# Tuning a minibinder against an archaeal phosphoglycolate phosphatase

The target is a phosphoglycolate phosphatase from Archaea, possibly a single domain of the enzyme.

Target sequence: MQPVVYDLDGTLVSLPVDWGAARDDLAADLRGVGVDPGDRDLWGLLELAETEGHRDRFEAVVGEHEREAARAAPALELVEELRAHPGPVGVCSLNSEAACRIALDRHGLDADAVVGRDSVGSYKPDPEPLLSTLSAMDVEGEAAVFVGDSERDRVTAERAGVPFRWVE

Starting binder: QSYEELSGSLRSEEEYDLLFREAPNLTSEQVRHFLRLIARNPGGYDPRDAMEAWFYLRSILRKRREEAARAAR

All structures and binding outcomes here come from computation, and none has been checked by experiment.

The 73-residue binder rests mainly on its helix 4, which runs from the target's W19 and W43 past Y123 to P125 and D126, forming salt bridges along the way. Helix 2 lies against the target's E151, R152 and R159, while helix 3 touches its W43 and E47. Each trial mutates the incumbent, the best design so far.

## Trial 1: N41R

N41R scores below the incumbent in predicted binding. This helix 3 position only grazes the target's D41, before and after. Arginine forms no salt bridge there, and the contacts leave the decline unexplained.

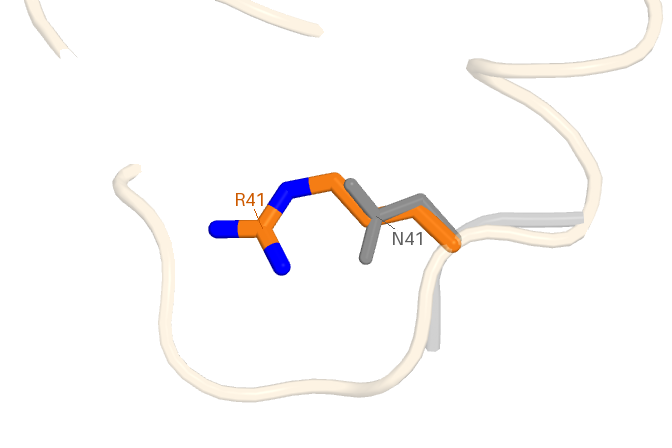
N41R has no target residue near enough to draw; close-ups show old side chains in gray, new ones in orange and target residues in blue. Throughout, dashed lines are the polar contacts of just the one model drawn; only those that persist from model to model count as bonds in the text.

## Trial 2: R21S and P24F

With R21S and P24F, predicted binding is far weaker. In helix 2, R21 makes a salt bridge to the target's E151, touches V155 and hydrogen-bonds through its backbone to R159, which P24 also contacts. The variant cannot be placed reliably. Either the lost charge or the added bulk could be responsible.

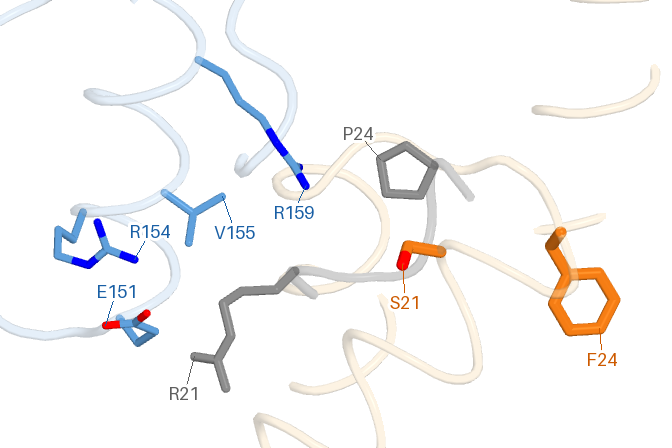
R21S and P24F, overlaid on the earlier pose, with the target's E151, R154, V155 and R159.

## Trial 3: F20Y

F20Y ranks far worse. The helix 2 phenylalanine lies against the target's P125 and R152, and the tyrosine variant has no dependable pose. Perhaps the site accommodates the added hydroxyl poorly.

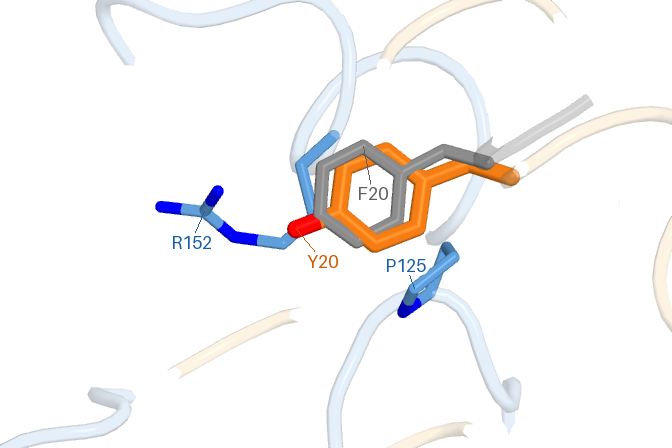
F20Y with the target's P125 and R152.

## Trial 4: R36E

R36E raises predicted affinity and is carried forward. Neither side chain at this helix 3 position keeps steady contact with the target. Elsewhere, the binder's R58 gains a salt bridge to the target's E47, and the binder's F55 trades target L46 for E59. The benefit is presumably indirect, possibly from placing less positive charge on the binder or subtly shifting its helices.

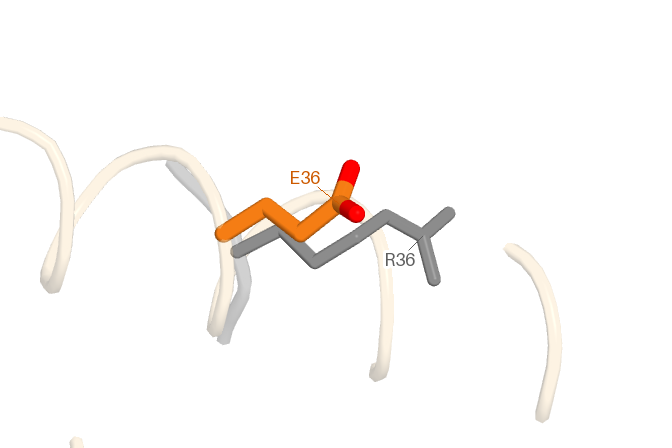
R36E, with no target residue close enough to show.

## Trial 5: Y56F

Y56F is predicted to be very harmful. The helix 4 ring still meets the target's P125 and D126, but the hydrogen bond to R159 goes with the hydroxyl. So large a loss from so small a change suggests that this bond is an anchor.

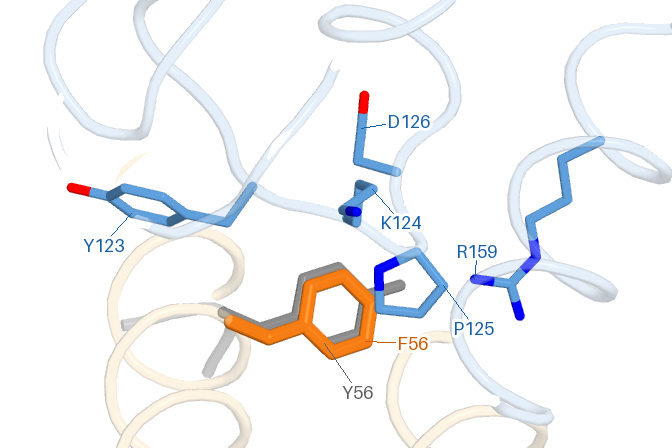
Y56F with the target's Y123, P125, D126 and R159.

## Trial 6: F20I

Predicted affinity is much lower with F20I. Isoleucine keeps the target's P125 but loses R152 and the backbone hydrogen bond to R159, and the binder's D49 loses its salt bridge to R152. A short, branched side chain probably cannot replace a flat ring beside that arginine.

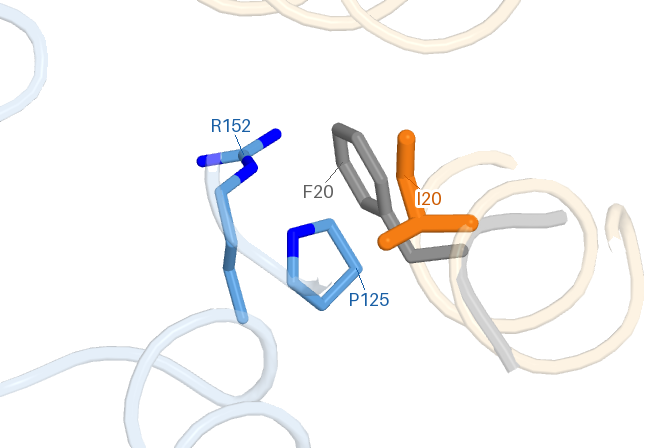
F20I with the target's P125 and R152.

## Trial 7: Y56K

Y56K scores far below the incumbent, and its placement on the target is uncertain. Lysine removes both the ring that covers the target's P125 and the hydroxyl that engages R159. It would also bring positive charge near that arginine, a likely further penalty.

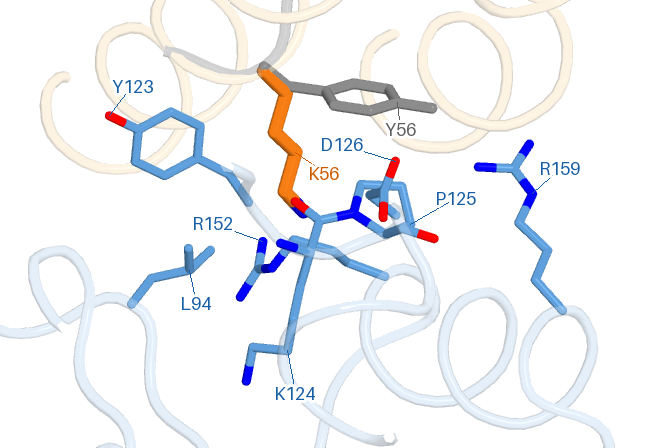
Y56K, overlaid on the earlier pose, with target residues including P125, D126, R152 and R159.

## Trial 8: R48N

R48N weakens predicted binding. From helix 4, arginine reaches the target's D9 and forms a salt bridge, whereas the shorter, neutral asparagine touches W19 instead. That contact apparently does not repay the lost charge pair.

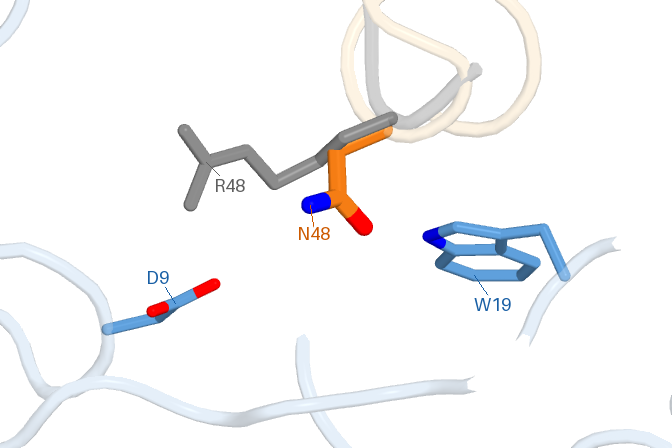
R48N with the target's D9 and W19.

## Trial 9: D17Q

D17Q ranks far worse. Both helix 2 side chains lie against the target's E151, and removing an acid beside another acid might have seemed favorable. Elsewhere, the binder's R48 gains a salt bridge to target D149, while its M51 loses target F58. These shifts do not readily explain so large a drop.

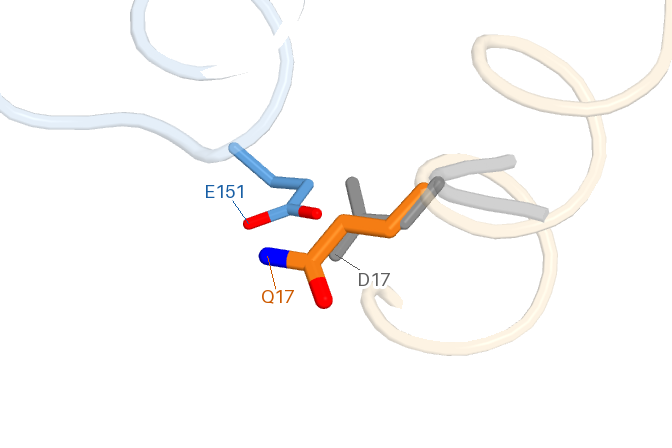
D17Q with the target's E151.

## Trial 10: F20Y and A50S

Together, F20Y and A50S make predicted binding much weaker. This time Y20 keeps the phenylalanine's contacts, and S50 in helix 4 touches the target's W43 as alanine does. The binder's R58 loses its salt bridge to target E47. F20Y also fared badly alone, so it is the natural suspect, but the serine's effect is not isolated.

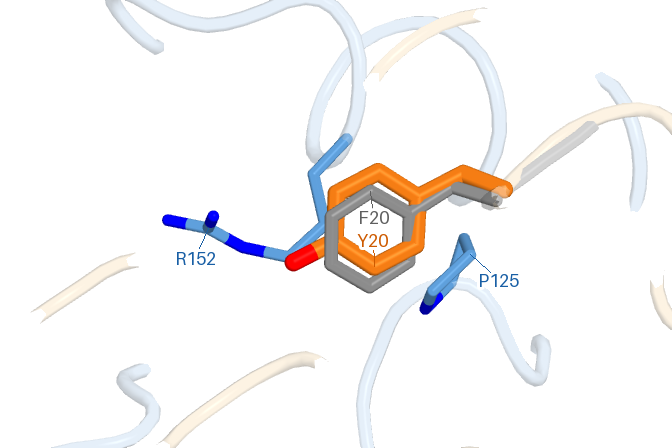
F20Y with the target's P125 and R152.

## Trial 11: F55V

F55V sharply lowers predicted affinity. The binder's F55, midway along helix 4, nestles among the target's R55, F58, E59, R117 and Y123. Valine reaches only Y123, and the neighboring binder Y56 loses target D126. The smaller side chain probably leaves this pocket underfilled.

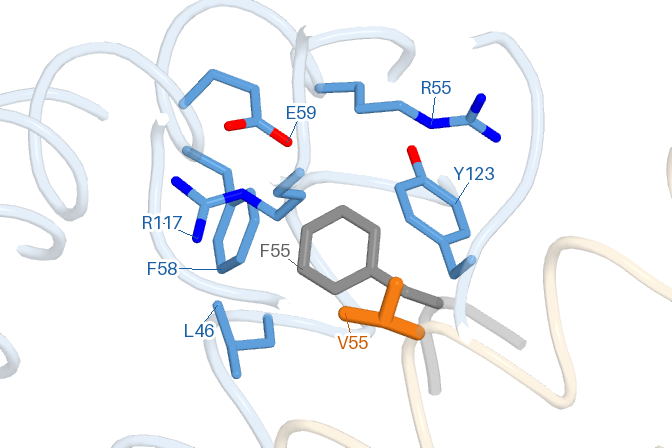
F55V with target residues including R55, F58, E59, R117 and Y123.

## Trial 12: I38L

I38L is predicted to be harmful. Isoleucine in helix 3 leans against the target's W43, whereas the leucine variant makes a backbone hydrogen bond to it instead. The two side chains are the same size, so branching may matter for the fit.

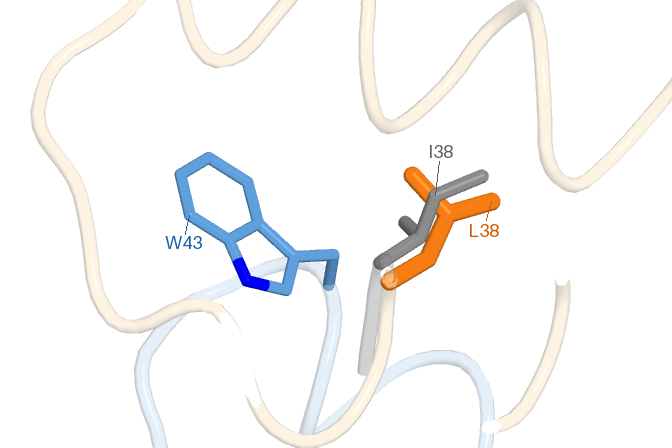
I38L with the target's W43.

## Trial 13: K63R

K63R leaves predicted binding about the same, and the incumbent stays. Either side chain at this helix 4 position forms a salt bridge with the target's D126. Positive charge seems to matter more here than the group carrying it.

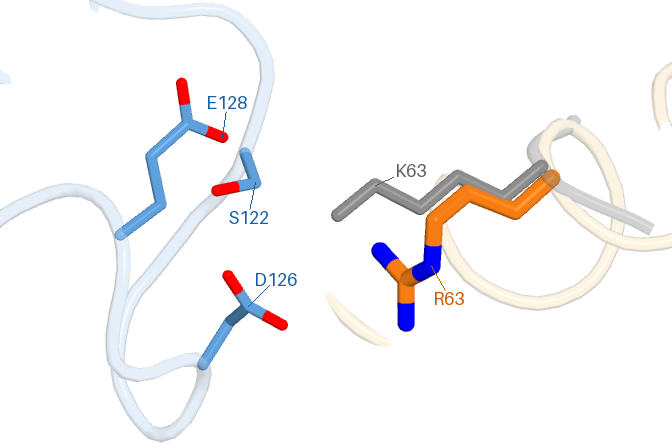
K63R with the target's S122, D126 and E128.

## Trial 14: P47H

P47H is predicted to be harmless, though no better, and is not kept. Early in helix 4, histidine retains proline's contacts with the target's W19 and W43 and adds a hydrogen bond to W43. The extra bond brings no net gain, perhaps because the binder's M51 also loses target F58.

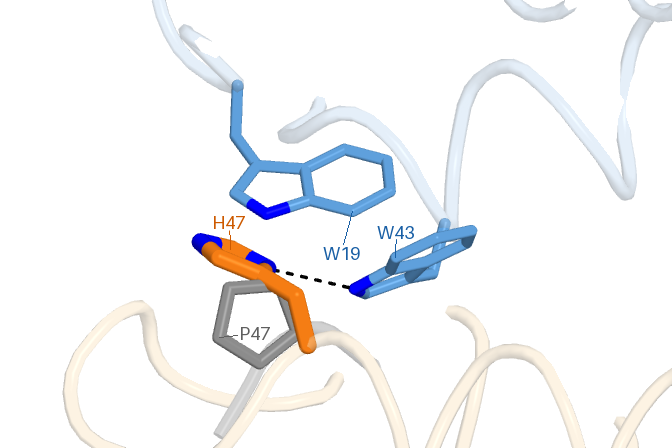
P47H with the target's W19 and W43.

## Trial 15: P42G and W54E

The combination of P42G and W54E scores above the incumbent, and both mutations are kept. In the loop, glycine only brushes the target's W43, which proline rests against. In helix 4, W54 spreads over the target's L46, E47, E50 and R55 and hydrogen-bonds to E47. Glutamate keeps L46 and forms a salt bridge with R55, although the binder's R58 now sits near that same positive charge. The salt bridge is a plausible source of the gain, but loop flexibility could also contribute, and neither mutation is tested alone.

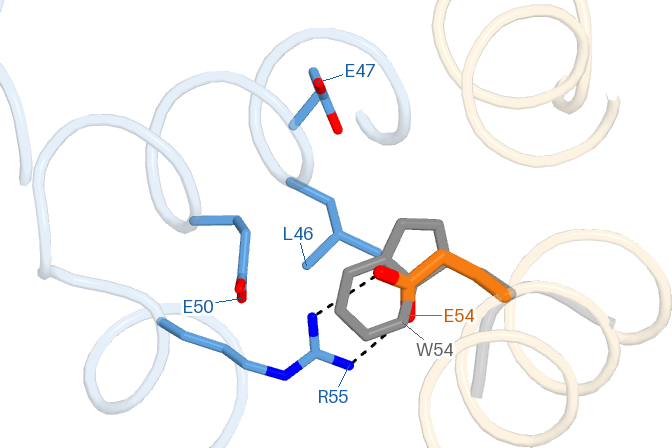
W54E with the target's L46, E47, E50 and R55.

## Trial 16: F20W

Predicted binding is stronger with F20W, which joins the incumbent. Tryptophan preserves the contacts with the target's P125 and R152 and the backbone bond to R159, and it also reaches E151. The binder's R21 loses target V155. Given the isoleucine and tyrosine results, the site seems to favor a broad aromatic face without a projecting hydroxyl.

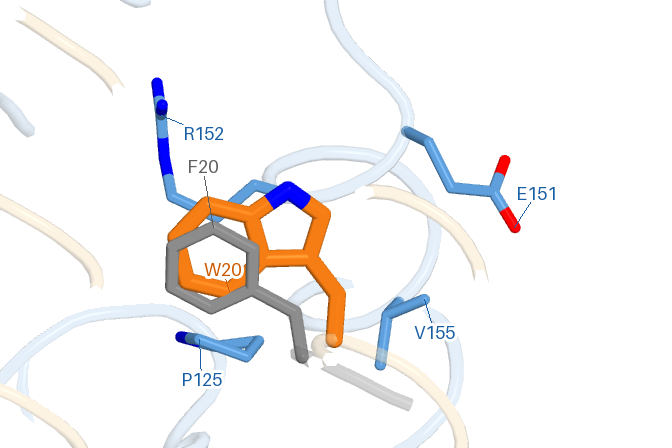
F20W with the target's P125, E151, R152 and V155.

## Trial 17: M51L

M51L ranks level with the incumbent and is not adopted. Leucine in helix 4 keeps the target's W19 and F58 but loses W43. Either hydrophobic side chain appears adequate for this aromatic patch.

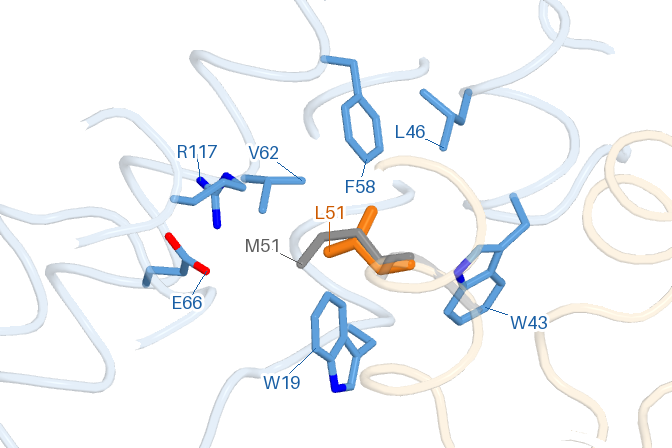
M51L with target residues including W19, W43 and F58.

## Trial 18: F55W and R58A

With F55W and R58A, predicted affinity is far lower. Tryptophan retains the target's R117 and Y123 but loses R55, F58 and E59. Alanine gives up the arginine's contact with target E50, along with its closeness to target R55. A new salt bridge from the binder's K63 to target E128 does not compensate. The larger ring may fit poorly, but the two mutations' effects cannot be separated.

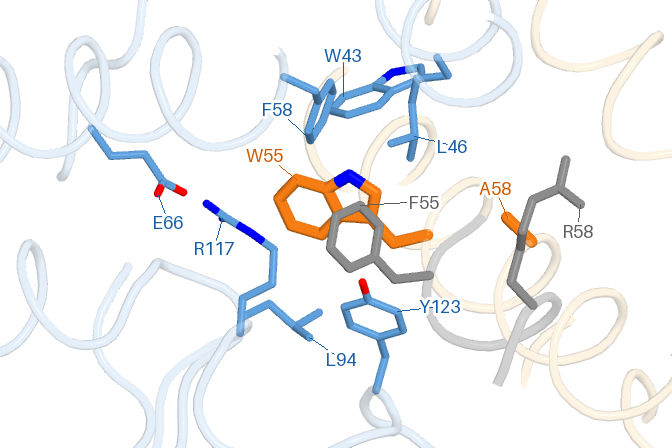
F55W and R58A with target residues including L46, F58, R117 and Y123.

## The best design

The best design carries F20W, R36E, P42G and W54E. It ranks far better than the start, and its interface is predicted with confidence.

Final sequence: QSYEELSGSLRSEEEYDLLWREAPNLTSEQVRHFLELIARNGGGYDPRDAMEAEFYLRSILRKRREEAARAAR

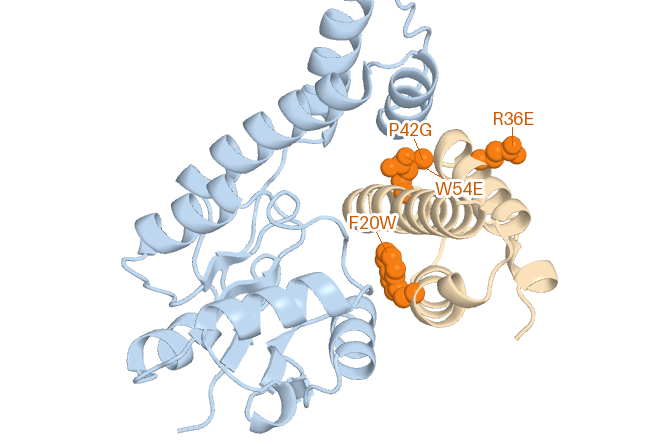
The final complex, with the target in pale blue, the binder in pale orange and side chains that differ from the start as orange spheres.

## What this target wants

The predictions favor an interface built on aromatic side chains. Binder position 20 does best with tryptophan against the target's P125, E151 and R152. Position 55 favors phenylalanine in the pocket by target F58 and Y123, and position 56 favors tyrosine, whose hydroxyl reaches target R159.

Around these, the models favor matched charges: binder R48 with target D9, and lysine or arginine at 63 with target D126. Binder E54 with target R55 belongs to the best design, though it is tested only alongside G42. Methionine or leucine serves at binder position 51, and proline or histidine at 47. D17 and I38 are worth retaining, and glutamate beats arginine at 36 despite making no steady contact.

The predictions disfavor tyrosine or isoleucine at binder position 20, valine at 55, phenylalanine or lysine at 56, and arginine at 41. They also disfavor the pairs R21S with P24F and F55W with R58A.